# A nanobody against ribosome-binding factor A

A tyrosine projects from a helix of ribosome-binding factor A from *Blattabacterium cuenoti*, offering a binder a broad aromatic face. The site runs from this helix across neighbouring strands and loops, and the binder is a 121-residue nanobody.

Target: MNVLKKKKLLSILYIEMSQILNEDMRNNYCIQNLKNVIVTLIKIDMSSDINSMKIYIKIYPIFDKKIENFIVLRSNIYRKLLSKNLRYYVKKIPKLYFHVFNN

Starting nanobody: DVQLQESGGGSVQAGGSLTLSCTASGLTLGLPPMGWYRQAPGKERELIATINIFGNTYYKDSVQGRFIITRDNTGDNTKSTVTLQMNRLKPEDTAVYYCNTIDAGTGKETWGQGTRVTVSS

In silico complex, binder last:
């Protein structure tokens, strides 16, 4: 994959993964626990063989382990949601590994 | 490289209002998360407001209801501008205010030079 095609793919992934996380937290996490908290995607590192992606997330204002656990437990759901948009760009959908910054 | 241009600030009496602006340029990927921090003399820098790509906001309790962060997404995807409207200012709001962004592509954090806000009683 050339540099321009990789850059375009990462841009698409950033937007799509950010949207998936935003909607999942709003719809499926207890809203009382999300009061005055936002979950933000920071970057995506894709492996050279495109078999895995490391997804870096920061929680504002401060790290929350319950939110980290919620996201990690749902990684396969996020992979399936992401696959609908990725099939035009990749032959195999990467496995997702989340890194949530602990401030 | 990402660059931040801050504007606004100055001196105002308690109860007054000020507006800060911050424009990020040189972005790698779209609309980055952007926020405002402040540092009063002898204190650590603290997060006061942030806004994500979708317009979701966080406010520190001490500024909730008085400060409003907004993002201006007009036209140009190479720039991102956020505005902090600061109302009903108190002497405790006196600080240097820093704009902050994290570039979505690189993960690199960039800080503004800082904008002094002085609120006199």
């Amino acid at each position: 994959m050339n540099v321009l095609k990789k850059k375009k793919l990462l841009s698409i992934l950033y937007i799509e993964m950010s949207q998936i996380l935003n909607e999942d937290m709003r719809n499926n996490y207890c809203i009382q626990n999300l009061k005055n908290v936002i979950v933000t995607l920071i970057k995506i590192d894709m492996s050279s063989d495109i078999n895995s992606m490391k997804i870096y997330i920061k929680i504002y204002p401060i790290f929350d382990k319950k939110i980290e656990n919620f996201i990690v437990l749902r990684s396969n759901i996020y992979r399936k949601l992401l696959s609908k948009n990725l099939r035009y760009y990749v032959k195999k959908i990467p496995k997702l590994y989340f890194h949530v910054f602990n401030n | 490289d990402v660059q931040l241009q801050e504007s606004g600030g100055g001196s105002v009496q308690a109860g007054g209002s000020l507006t800060l602006s911050c424009t990020a340029s040189g972005l790698t990927l779209g609309l980055p998360p952007m926020g405002w921090y402040r540092q009063a003399p002898g204190k650590e820098r603290e997060l006061i407001a942030t806004i994500n790509i979708f317009g979701n906001t966080y406010y520190k309790d001490s500024v909730q209801g008085r400060f409003i962060i907004t993002r201006d997404n007009t036209g140009d995807n190479t720039k991102s501008t956020v505005t902090l409207q600061m109302n009903r200012l108190k002497p405790e709001d006196t600080a240097v205010y820093y704009c902050n962004t994290i570039d979505a592509g690189t993960g690199k954090e960039t800080w503004g030079q800082g904008t002094r806000v002085t609120v006199s009683s």

All structures and outcomes here are computed predictions and may differ from real binding. Residues are numbered sequentially along each chain, not by an antibody scheme. Each variant is built on and compared with the template, the best design up to that point.

## CDR2 and CDR1 along the helix and adjoining loops

Phe54Val changes a CDR2 residue that rests on the target's Ser18, Gln19 and Asn22. Predicted affinity goes up, and the variant becomes the template. Val54 lies against Ser18, while binder Asn52 and Asn56 gain packing on target Thr40 and Asn22, and binder Glu109 forms a salt bridge with target Lys58. The smaller side chain may let the loop sit closer.

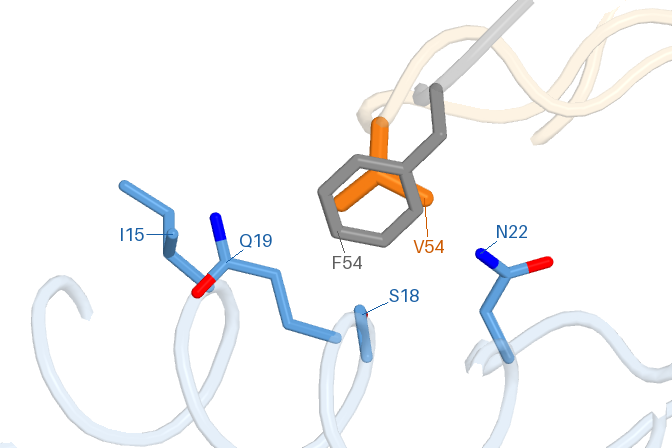
Phe54Val beside target Ile15, Ser18, Gln19 and Asn22, with the old side chain gray, the new one orange and target residues blue. Each close-up shows one of several predicted models, with close polar atoms joined by dashes; the discussion ignores those that don't recur across predictions.

Val54Tyr puts a ring back where valine meets target Ser18. This variant is predicted to bind worse than the template. Tyr54 touches Ser18 and Gln19 and hydrogen-bonds to the backbone of target Ile15, but the packing gained by binder Asn52 and Asn56 disappears. Both aromatic residues thus trail valine, suggesting that bulk here holds the loop away.

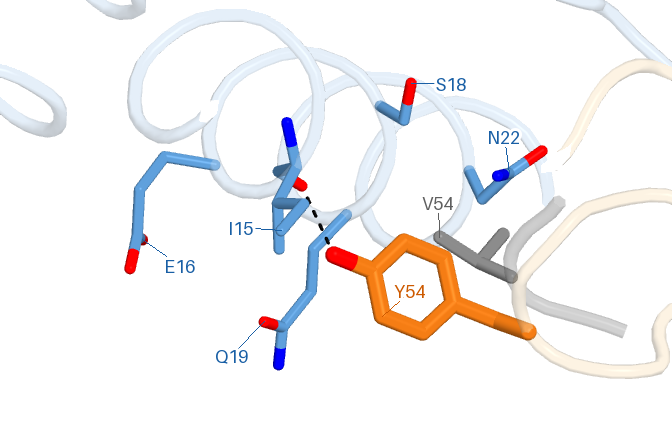
Val54Tyr with target Ile15, Glu16, Ser18, Gln19 and Asn22.

Leu29Val shortens a CDR1 side chain that only grazes target Ser11. Modelled binding resembles the template's, and the change is not kept. Val29 has no persistent contact, so the leucine probably contributes little.

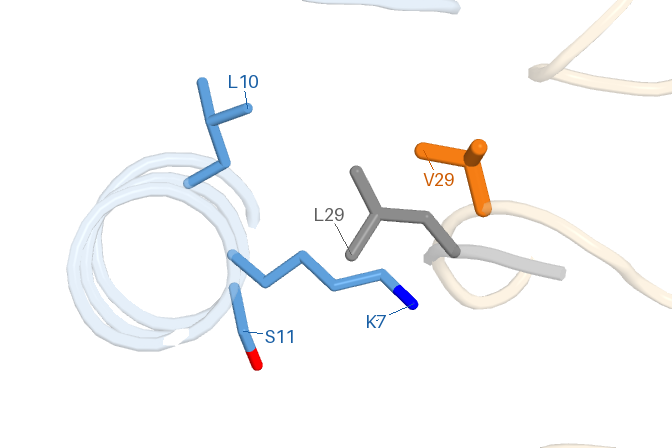
Leu29Val near target Lys7, Leu10 and Ser11.

Tyr58Ile replaces a CDR2 ring lying on the target's Asn36, Ile38 and Pro61. The change is expected to destabilize the complex. Ile58 contacts Asn36, Val37 and Ile38 but misses Pro61. Binder Thr50 leaves target Ile38 as Asn52 reaches it, and Val54 meets target Asn22. Aromatic rings stack well on proline, and that loss may outweigh the gains.

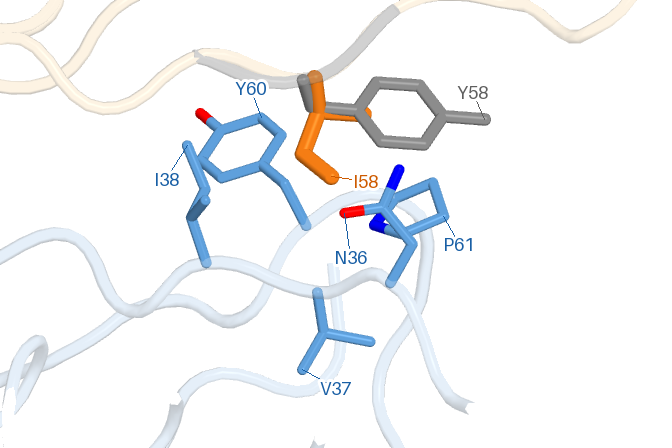
Tyr58Ile among target Asn36, Val37, Ile38, Tyr60 and Pro61.

Gly30Ser adds a small polar side chain where CDR1 brushes target Tyr14. Computed binding is about as strong as in the template, which stays in place. Ser30 finds no steady partner, and the CDR2 contacts of Thr50, Asn52 and Val54 shift as in the preceding variant, with no evident net effect.

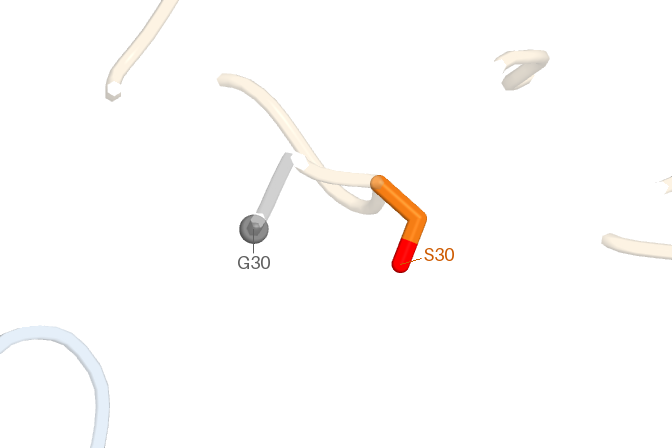
Gly30Ser, with the old binder laid onto the new pose and no target residue near enough to draw.

## CDR3 and CDR2 over the strands

Ala104Gly removes a CDR3 methyl group in marginal contact with target Ile42 and Lys43. The change is predicted to benefit binding and enters the template. Gly104 touches the same residues just as lightly, so contacts do not explain the gain. Glycine may allow a more favorable loop conformation.

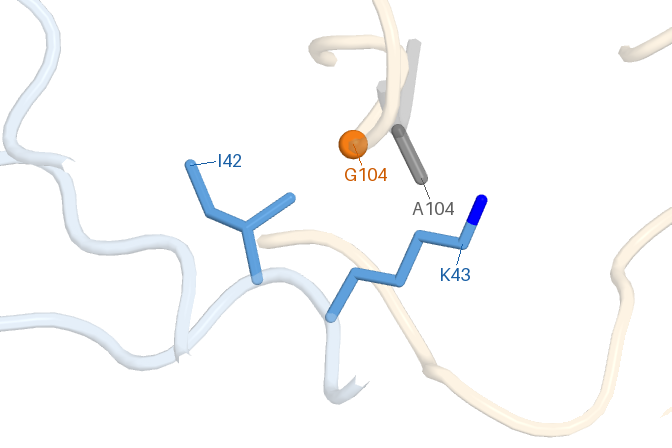
Ala104Gly beside target Ile42 and Lys43.

Asn52Gln lengthens a CDR2 amide that sits against target Thr40. Predicted affinity falls sharply. Gln52 hydrogen-bonds to Thr40 and contacts target Ile38, but binder Leu47, Thr50 and Val54 lose their packing on target Pro61, Tyr60 and Ser18, respectively. The extra methylene appears to push the surrounding interface apart.

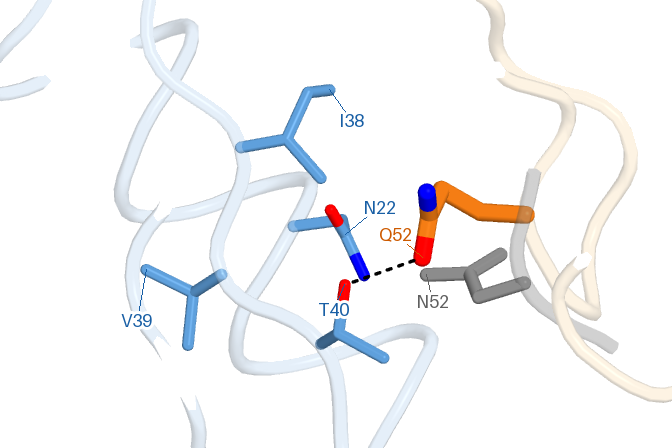
Asn52Gln with target Asn22, Ile38, Val39 and Thr40.

Asp103Phe exchanges a CDR3 acid, scarcely touching target Ile42, for a hydrophobic ring. The variant binds less well than the template in the prediction. Phe103 makes no lasting contact, which leaves the cause unclear, though an exposed ring has little to offer in place of a well-solvated charge.

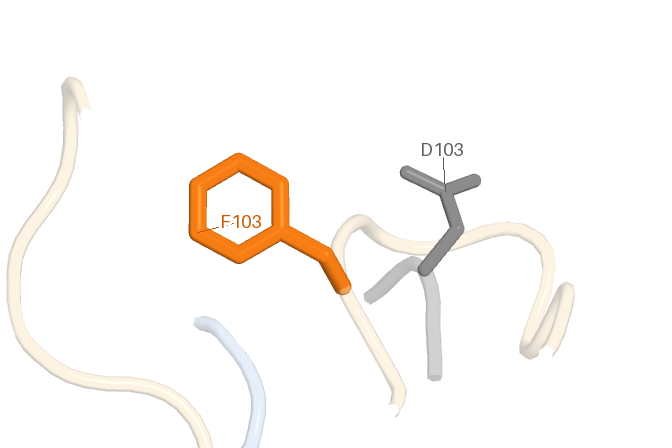
Asp103Phe, with no target residue near enough to draw.

## The CDR loops around the target's Tyr14 and Tyr60

Leu29Phe + Gly30Leu + Pro33Val + Asn56Gly alters CDR1 and CDR2 together. In the template, Leu29 rests on target Ser11, Gly30 has no steady contact, Pro33 lies on target Thr40, and Asn56 packs against and hydrogen-bonds to target Asn22. Modelled binding surpasses the template's, and all four changes are carried forward.

Phe29 now meets the target's Lys7, Leu10 and Tyr14, Leu30 covers Tyr14, and Val33 contacts Tyr60. Gly56 only skims Asn22 and Ile38, while binder Ile53 gains target Ile15. Burying more nonpolar surface around the tyrosines plausibly offsets the lost hydrogen bond, but no single change can be credited.

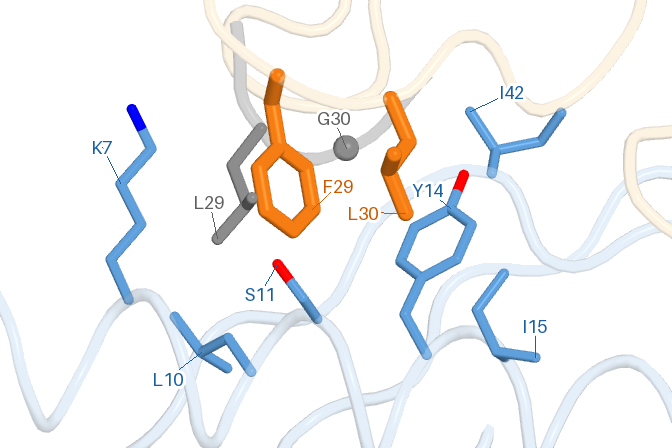
Leu29Phe and Gly30Leu with target Lys7, Leu10, Ser11, Tyr14, Ile15 and Ile42.

Val33Lys places a long, charged side chain where CDR1 meets target Tyr60. It is predicted to destabilize the complex severely. No reliable binding arrangement emerges, so new contacts cannot be assigned. Burying a positive charge near target Lys58 would probably be costly.

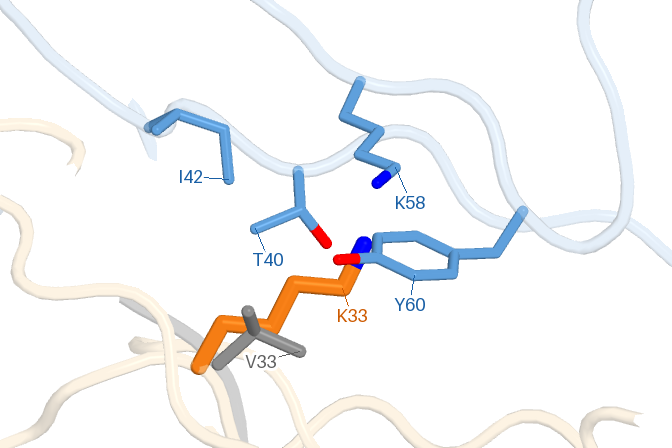
Val33Lys laid onto the earlier design's pose, with target Thr40, Ile42, Lys58 and Tyr60.

Thr50Glu changes a CDR2 residue that also lies against target Tyr60. Computed binding is much weaker than in the template, and the nanobody's placement becomes uncertain. Glutamate is probably too long for this space and hard to strip of water. Both charged replacements beside Tyr60 therefore fare poorly, whatever their sign.

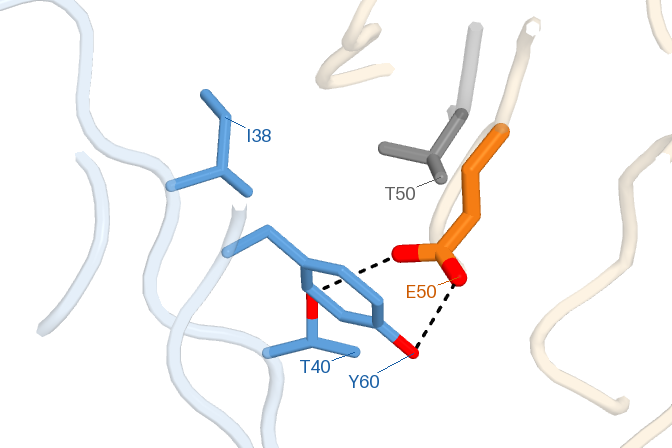
Thr50Glu near target Ile38, Thr40 and Tyr60.

Gly104Tyr adds a large ring where CDR3 lightly touches target Tyr14, Ile42 and Lys43. The change is predicted to be detrimental. Tyr104 packs against all of these and hydrogen-bonds to the backbone of target Ile44, so the contacts alone would suggest a gain. Since glycine also outperforms alanine, backbone freedom may matter more here than added contact.

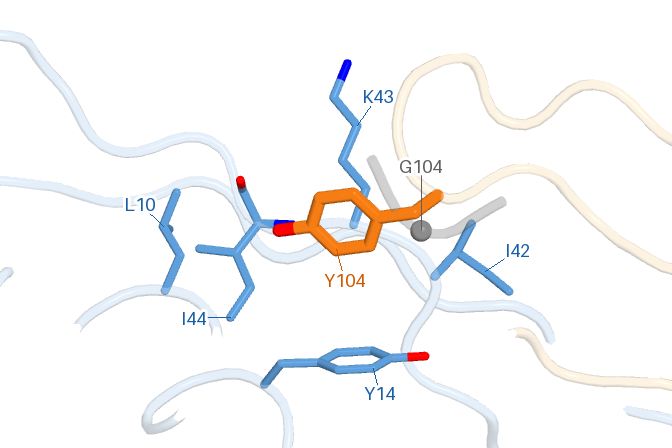
Gly104Tyr with target Leu10, Tyr14, Ile42, Lys43 and Ile44.

Phe29Trp + Pro32Tyr + Tyr58Ser + Glu109His spans all three CDRs. In the template, Phe29 contacts the target's Lys7, Leu10 and Tyr14, Pro32 lies on Tyr14 and Ile42, Tyr58 covers Asn36, Ile38 and Pro61, and Glu109 grazes Lys58. Predicted affinity drops steeply, and the model finds no dependable pose. Crowding around Tyr14 and removal of the Tyr58 ring are both plausible causes, but their effects cannot be separated.

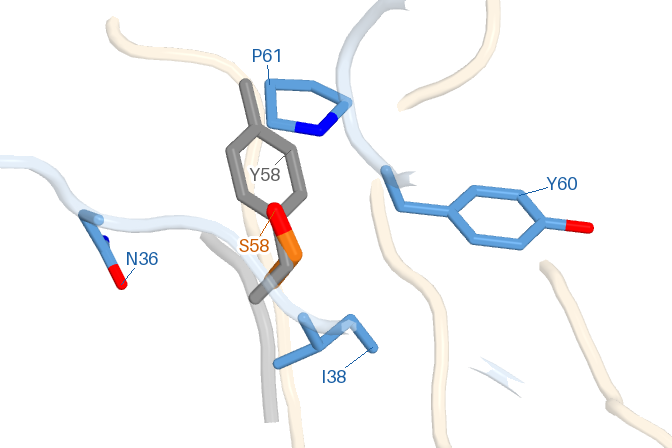
Tyr58Ser, one of the combined changes, with target Asn36, Ile38, Tyr60 and Pro61.

## The CDR3 and CDR1 edges

Gly107Ser changes a CDR3 residue in faint contact with target Phe101. The variant is expected to bind about as well as the template and is not adopted. Ser107 rests on target Lys43, a peripheral contact that seems to add little.

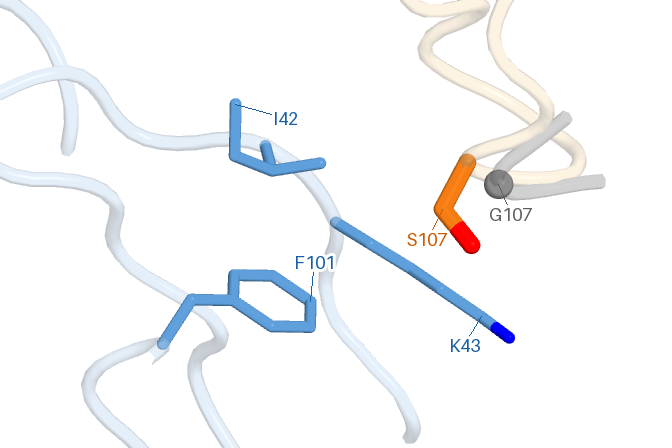
Gly107Ser near target Ile42, Lys43 and Phe101.

Gly107Leu puts a larger, hydrophobic side chain at the same position by target Phe101. Modelled binding again resembles that of the template, which is retained. Leu107 reaches the target's Lys43, Tyr56 and Phe101, and binder Glu109 forms a salt bridge with target Lys58. The contacts do not account for the lack of gain, although losing glycine's flexibility could cancel their benefit.

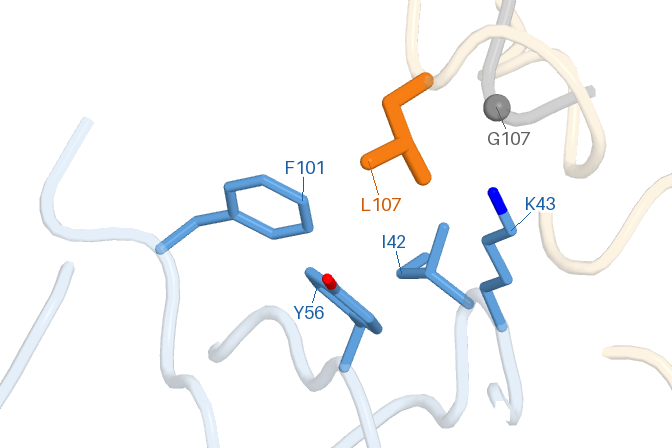
Gly107Leu with target Ile42, Lys43, Tyr56 and Phe101.

Leu30Ile moves the branch point of a CDR1 side chain lying on target Tyr14. The predicted stability of the complex is essentially unchanged, and leucine stays. Ile30 keeps the Tyr14 contact and adds target Ser11, suggesting that either aliphatic shape covers the ring adequately.

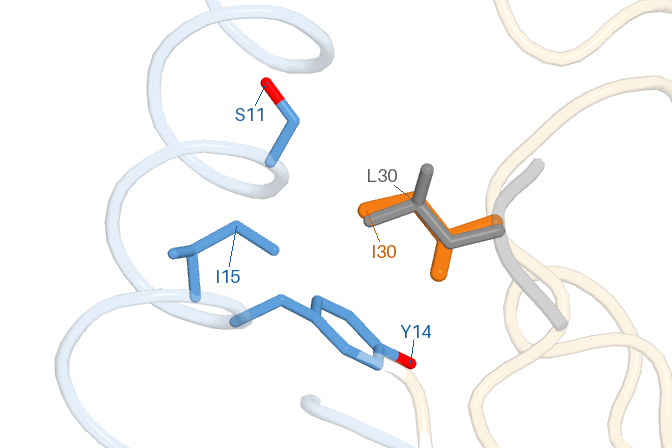
Leu30Ile beside target Ser11, Tyr14 and Ile15.

## The resulting interface

The best design carries Leu29Phe + Gly30Leu + Pro33Val + Phe54Val + Asn56Gly + Ala104Gly. It is predicted to bind far better than the starting nanobody, with a confidently modelled interface.

Final nanobody: DVQLQESGGGSVQAGGSLTLSCTASGLTFLLPVMGWYRQAPGKERELIATINIVGGTYYKDSVQGRFIITRDNTGDNTKSTVTLQMNRLKPEDTAVYYCNTIDGGTGKETWGQGTRVTVSS

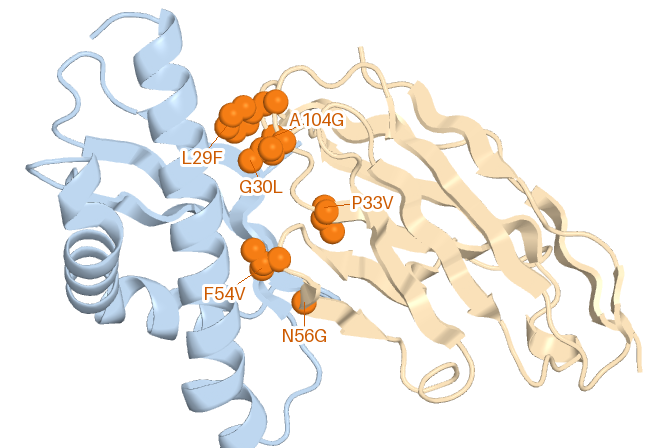
The final complex, with the target pale blue, the binder pale orange and side chains that differ from the start as orange spheres.

On the helix, the predictions favor nonpolar cover for target Tyr14, supplied by binder Phe29, Leu30, Pro32 and Ile53, with isoleucine serving equally at position 30. Further along, by target Ser18, Gln19 and Asn22, they favor compact valine over an aromatic residue at binder position 54.

Around target Tyr60 and Pro61, they favor uncharged packing from binder Val33, Leu47 and Thr50, together with the ring of Tyr58. The short amide of binder Asn52 suits target Thr40, to which it hydrogen-bonds. Further hydrogen bonds join binder Asp61 and the Tyr59 backbone to target Asn36, and the Thr28 backbone to target Lys7, though these positions are not varied. In CDR3, Ile102 rests on target Ile42 and Phe101, glycine is preferred at position 104, and position 107 tolerates glycine, serine or leucine.

The predictions argue against lysine at binder position 33, glutamate at 50, a longer amide at 52, loss of the ring at 58, and aromatic bulk at 54, 103 or 104. Overall they favor side chains that fit without displacing their neighbours, since the added hydrogen bonds of Tyr54, Gln52 and Tyr104 each accompany weaker predicted binding.